# Shaping a nanobody against a homing endonuclease

The target is a LAGLIDADG homing endonuclease domain-containing protein from the TACK group of archaea. The site spans several strands, nearby loops and a short helix.

Target sequence: MNRREAYRLICRMVEREYADIVQKTNFNEESARIYLTDGSFLEIWLYKHENLMEKYAFHWERRHINGKIFRHDNAPHAKWRRVKTFPKHFHNENESNVIESQIPDDPILATKHFLNFIRKFLKKRESHNNRRLTLPR

Starting nanobody: QVQLQESGGGLVQAGGSLRLSCAASGITFSRALLAWYRQTPGKQRERIAIIPKDGITNYVDSVKGRFTISRDDAKNTMYLQMNSLIPEDTAVYYCNLLKFGPFGDEDFWGRGTQVTVSS

Numbering is sequential along each chain, without an antibody scheme. All structures and binding outcomes here are computer predictions, not measurements. Each candidate makes replacements in the best nanobody so far, called the reference.

## CDR2 and CDR3 across the site

Problem: How does Asn58Gln/Leu98Phe/Pro102Ser compare with the start?

Solution: It is far less likely to bind, by the model, which finds no reliable pose. Pro102 normally rests against target Trp45 and Tyr47, and Asn58 hydrogen-bonds to the backbone of target His64. No single replacement can be blamed.

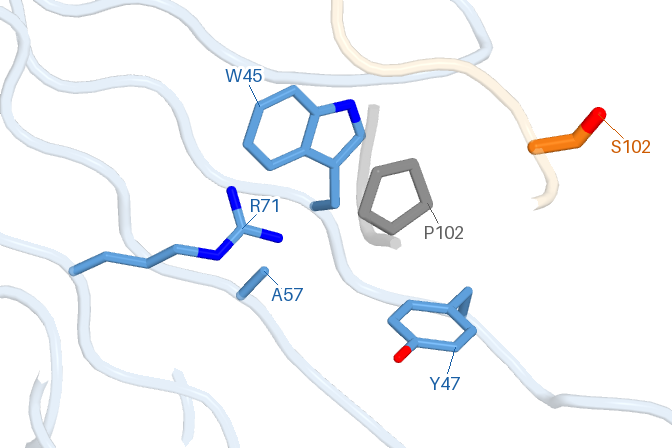
Pro102Ser is overlaid on the reference pose near target Trp45 and Tyr47, with the old side chain gray, the new one orange and target residues blue. Only one of the repeated predictions is pictured each time, with dashes for its possible hydrogen bonds; a bond that most other predictions lack is treated as absent in the text.

Problem: What does Ile56Val/Phe103Ala do?

Solution: Predicted binding is essentially unchanged, and the reference stays. Valine still meets target Gly39. Alanine gives up the ring's contact with target Tyr47, which therefore seems dispensable.

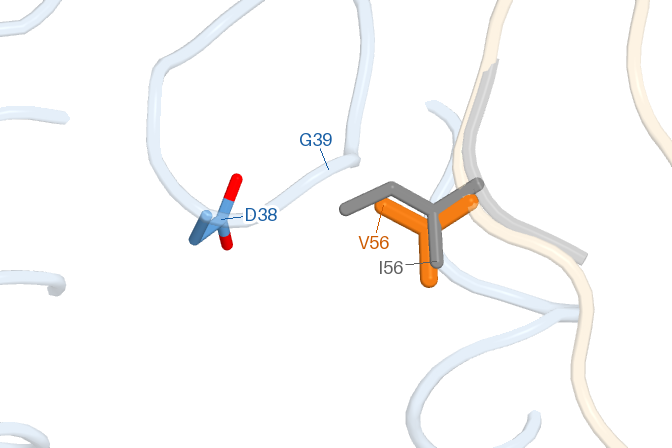
Ile56Val is shown near target Asp38 and Gly39.

Problem: How does Leu98Ser/Phe100Tyr fare?

Solution: The calculation strongly disfavors it. Phe100 lies against target Phe41, Trp45 and Glu61, whereas tyrosine shifts to His59, and binder Pro102 loses its backbone hydrogen bond to target Arg71. The hydroxyl may fit this aromatic patch poorly, though Ser98 could contribute.

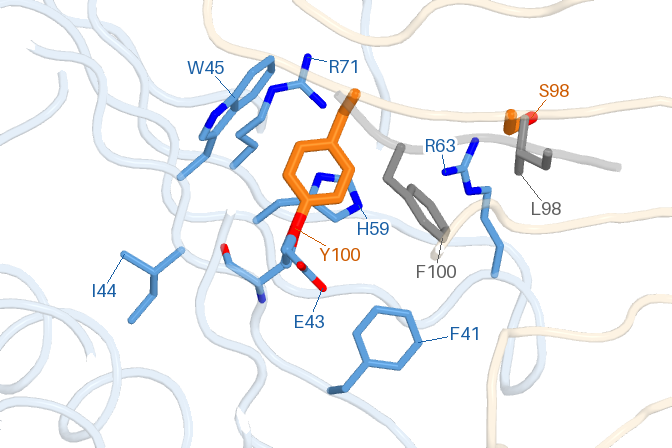
Phe100Tyr and Leu98Ser are shown with target Phe41, Trp45, His59 and Arg63.

Problem: What follows from Asp54Phe/Pro102Gly?

Solution: The calculation has no real preference, so neither replacement is kept. Glycine gives up proline's packing and hydrogen bond, while Phe54 adds target Lys24 to the existing Tyr35 contact. Gains may offset losses.

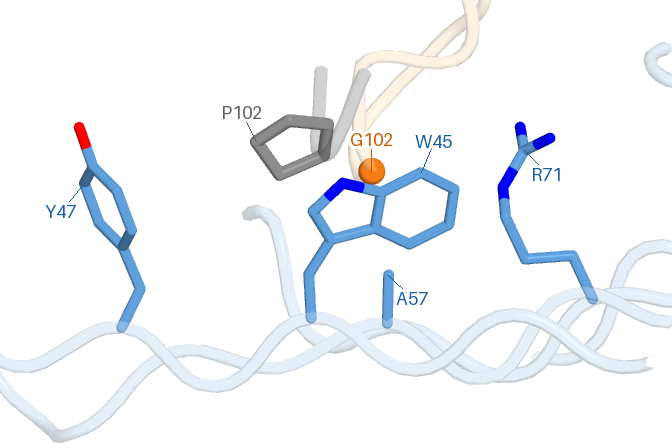
Pro102Gly is shown with target Trp45, Tyr47 and Arg71.

## CDR1 and the loops beside it

Problem: How does the model treat Leu33Ile/Pro52Arg/Gly104Ala?

Solution: It predicts severely impaired binding and offers no dependable pose. The original residues only graze the target, so their contacts explain little. Losing proline's rigidity or glycine's flexibility might reshape the loops.

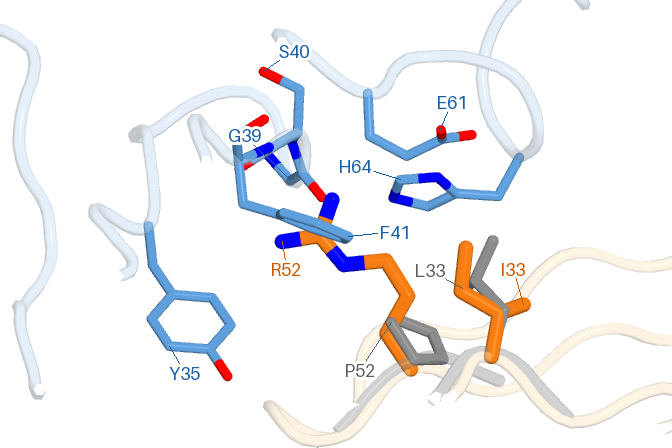
Pro52Arg and Leu33Ile are overlaid on the reference pose near target Phe41, Glu61 and His64.

Problem: What about Arg31Asn/Leu98Tyr/Pro102Glu?

Solution: This candidate is much less likely to bind, by the model, and its placement is uncertain. Binder Arg31 forms a salt bridge with target Glu43 and a hydrogen bond to Asn26. Asparagine lacks that charge and reach, although the other replacements may also matter.

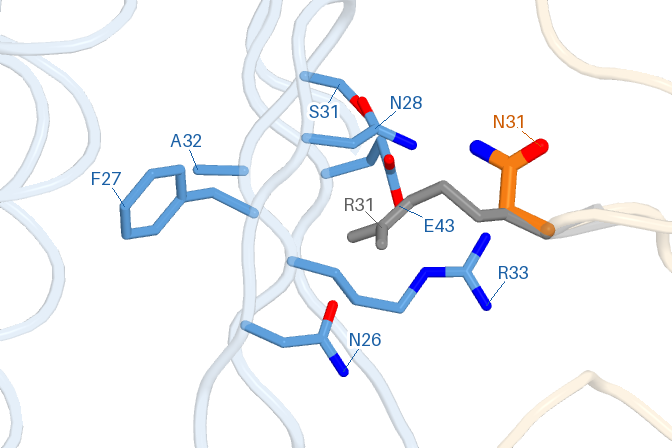
Arg31Asn is overlaid on the reference pose near target Asn26, Arg33 and Glu43.

Problem: Where does Leu98Tyr/Gly104Tyr stand?

Solution: It is disfavored by the calculation. Tyr98 gains hydrogen bonds to target Arg63 and Glu95, but binder Asp105 moves its salt bridge from target Arg63 to Arg71, and Tyr104 finds no lasting partner. Added hydrogen bonds do not guarantee a gain.

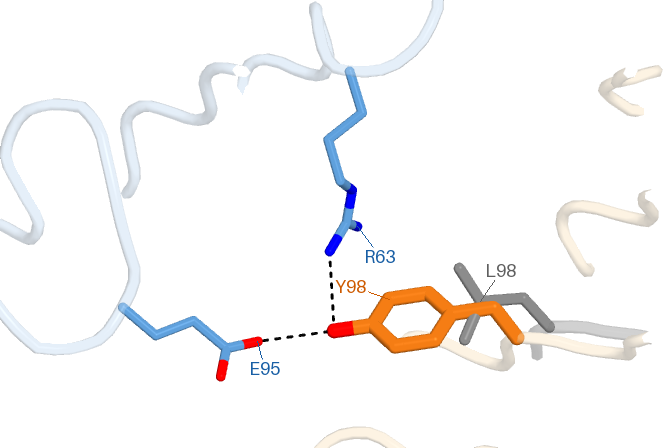
Leu98Tyr is shown with target Arg63 and Glu95.

Problem: Does Leu98Val/Gly101Ala/Pro102Leu change anything?

Solution: The model finds it about as likely to bind, so the reference stays. Leu102 keeps proline's contacts and reaches target Lys55 and Tyr56, while binder Phe103 leaves target Tyr47. Proline is evidently not the only option here.

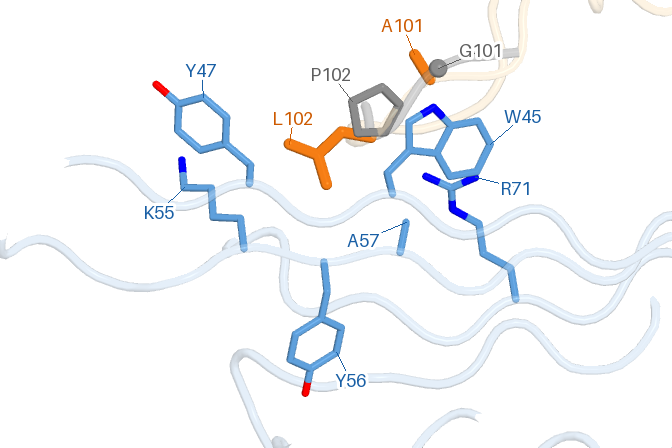
Pro102Leu and Gly101Ala are shown with target Trp45, Tyr47, Lys55 and Arg71.

## CDR2 near target Tyr35

Problem: What is the effect of Asp54Glu/Gly101Arg?

Solution: It is predicted to improve binding and becomes the reference. The longer Glu54 reaches target Lys24 for a salt bridge while staying against Tyr35. That plausibly helps, but binder CDR3 changes too: positions 101 and 102 lose their backbone bonds to target Arg71, and Phe103 gains contacts with target Lys55, Asp73 and Ala75.

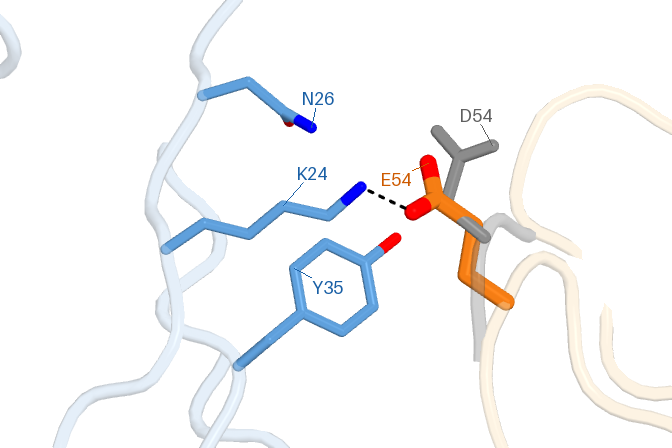
Asp54Glu is shown with target Lys24 and Tyr35.

Problem: How does Lys53Arg/Leu98Asn compare?

Solution: The model rates it less likely to bind. Arginine, like lysine, only brushes target Arg33 and Tyr35, and Asn98 gains a hydrogen bond to target Arg63. These contacts do not explain the decline.

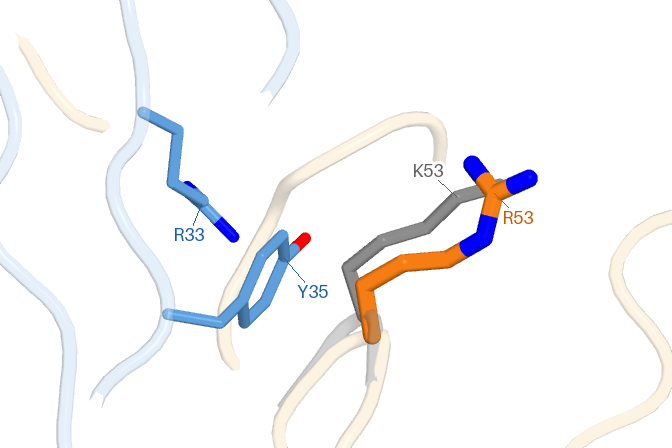
Lys53Arg is shown with target Arg33 and Tyr35.

Problem: And Lys53Ser/Phe103Ala?

Solution: The calculation favors it, and both replacements carry forward. Ser53 hydrogen-bonds to target Arg33 and Tyr35 and removes a positive charge near that arginine. Ala103 sheds the ring's packing. Since it appeared earlier in a neutral candidate, serine is the likelier source of the gain.

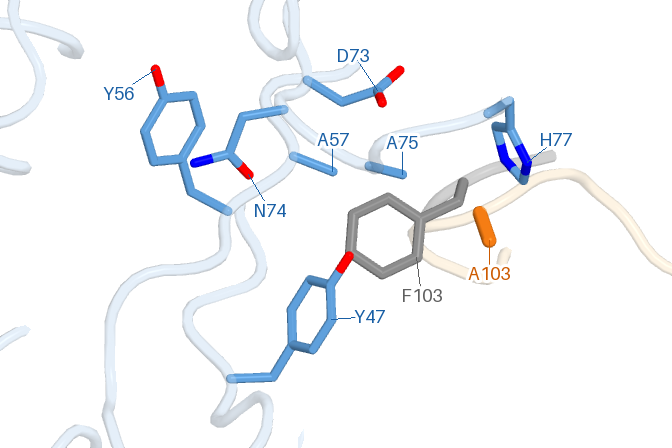
Phe103Ala is shown with target Tyr47, Asp73, Ala75 and His77.

## Binder position 100 and the surrounding loops

Problem: What happens with Ile50Leu/Phe100Leu/Asp105Ser?

Solution: Binding is predicted to improve, making this the reference. Leu50 stays against target Arg63 and His64, and Leu100 against Phe41, Trp45 and His59. Ser105 gives up a salt bridge to target Arg63 but removes a negative charge near Glu95. Binder Pro102 regains its bond to target Arg71. The credit cannot be divided.

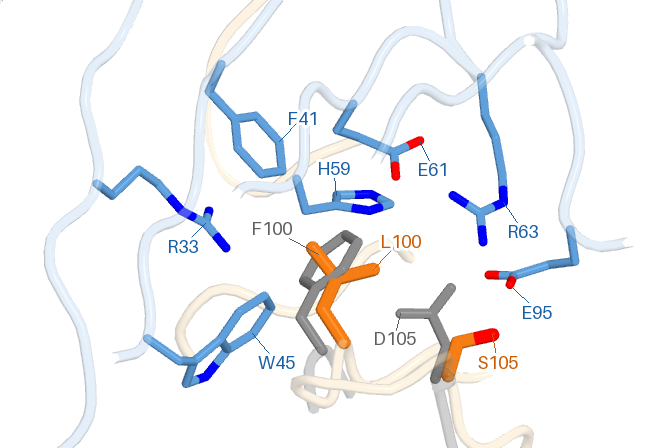
Phe100Leu and Asp105Ser are shown with target Phe41, Trp45, His59, Arg63 and Glu95.

Problem: How is Glu54Arg/Ser105Lys judged?

Solution: Predicted binding hardly moves, and the candidate is set aside. Arg54 loses the salt bridge and places a like charge beside target Lys24, yet packs against it and Tyr35 and hydrogen-bonds to Gln23. The salt bridge thus appears replaceable.

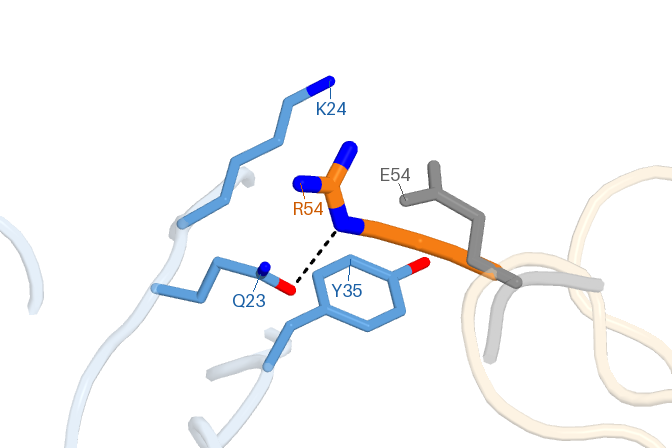
Glu54Arg is shown with target Gln23, Lys24 and Tyr35.

Problem: What does Asn58Gln/Leu100Phe bring?

Solution: The calculation disfavors it heavily. Gln58 keeps asparagine's contacts with target His64, while Phe100 trades target His59 for Glu61. Binder Leu33, Leu50 and Pro102 lose contacts with target Glu61, Arg63 and Arg71, respectively. Either larger side chain might be unsettling its neighbors.

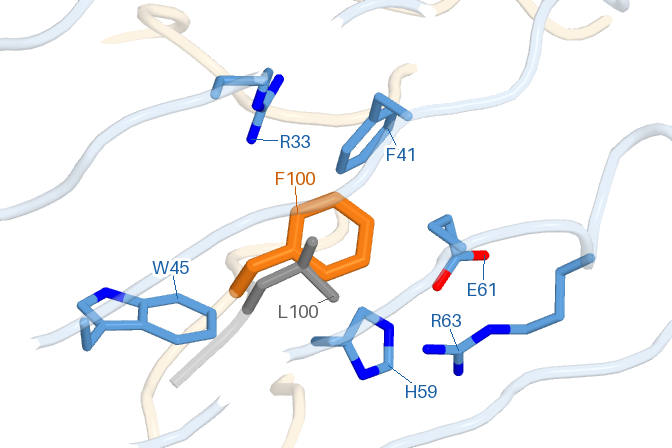
Leu100Phe is shown with target Phe41, Trp45, His59 and Glu61.

Problem: How does Leu100Val/Pro102Tyr turn out?

Solution: By the model, binding becomes far less likely. The shorter valine no longer reaches target Phe41. Tyr102 leaves target Tyr47 but gains other partners, including a hydrogen bond to Asn74. Lost packing or the bulky ring could be responsible.

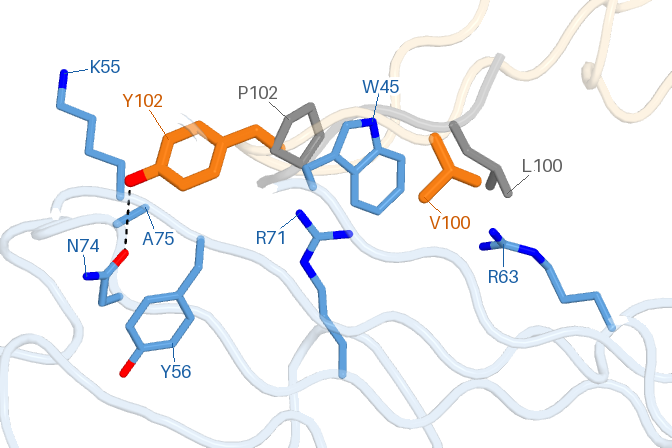
Pro102Tyr and Leu100Val are shown with target Trp45, Lys55, Arg71 and Asn74.

Problem: What is expected of Arg31Leu/Leu100Thr?

Solution: It is predicted to impair binding greatly. Leu31 keeps the backbone bond and packing with target Arg33 but loses the links to target Asn26, Ser31 and Glu43. Thr100, like valine, misses target Phe41. Both losses may count.

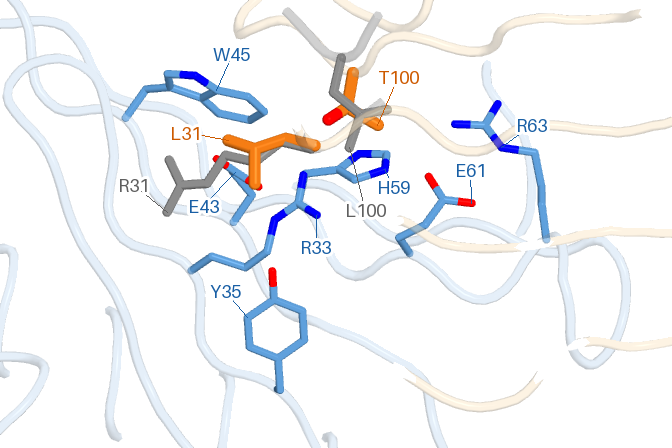
Arg31Leu and Leu100Thr are shown with target Arg33, Glu43, Trp45 and His59.

Problem: What does the model make of Arg31Phe/Ser53Thr?

Solution: It finds the candidate much less likely to bind. Phe31 also stays against target Arg33 without arginine's polar side-chain links, and Thr53 loses serine's hydrogen bond to Arg33. Packing alone seems insufficient here.

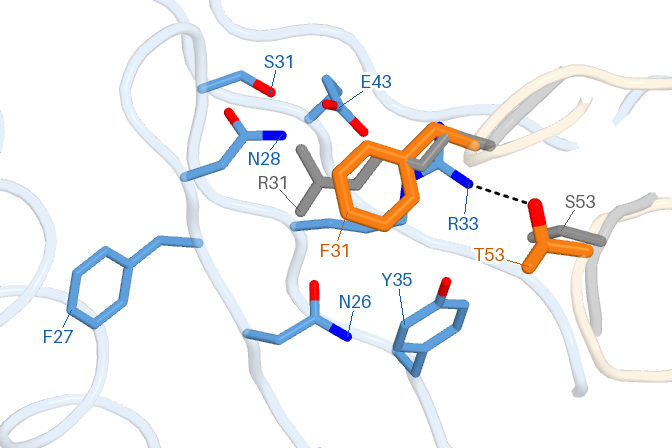
Arg31Phe and Ser53Thr are shown with target Asn26, Arg33, Tyr35 and Glu43.

## The whole interface

The best design carries Ile50Leu/Lys53Ser/Asp54Glu/Phe100Leu/Gly101Arg/Phe103Ala/Asp105Ser. The calculation favors it far above the start and places it confidently on the target.

Final nanobody: QVQLQESGGGLVQAGGSLRLSCAASGITFSRALLAWYRQTPGKQRERIALIPSEGITNYVDSVKGRFTISRDDAKNTMYLQMNSLIPEDTAVYYCNLLKLRPAGSEDFWGRGTQVTVSS

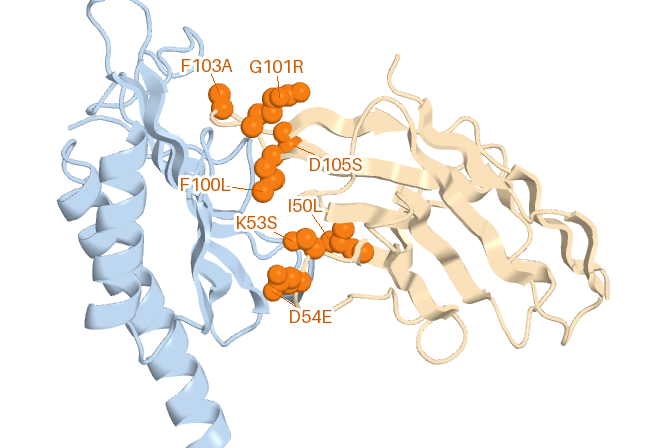
The final complex shows the target in pale blue and the binder in pale orange, with side chains that differ from the start as orange spheres.

Because replacements always come in groups, preferences at single positions are inferences. The predictions favor arginine at binder position 31, reaching target Glu43 and Asn26, and leucine at 100, covering target Phe41, Trp45 and His59. Binder Pro102 suits target Trp45 and Tyr47, with the CDR3 backbone bonding to target Arg71, while position 103 needs no ring.

In CDR2, the predictions favor a small hydrogen-bonding serine at 53 beside target Arg33, and Leu50 and Asn58 against target His64. Position 54 is more tolerant: glutamate pairs with target Lys24, but every side chain tried there packs against Tyr35.

The calculation disfavors candidates that remove binder Arg31, lengthen Asn58 to glutamine, put polar residues at 98 or 102, replace Gly104, or put valine, threonine or tyrosine at 100, where they miss target Phe41.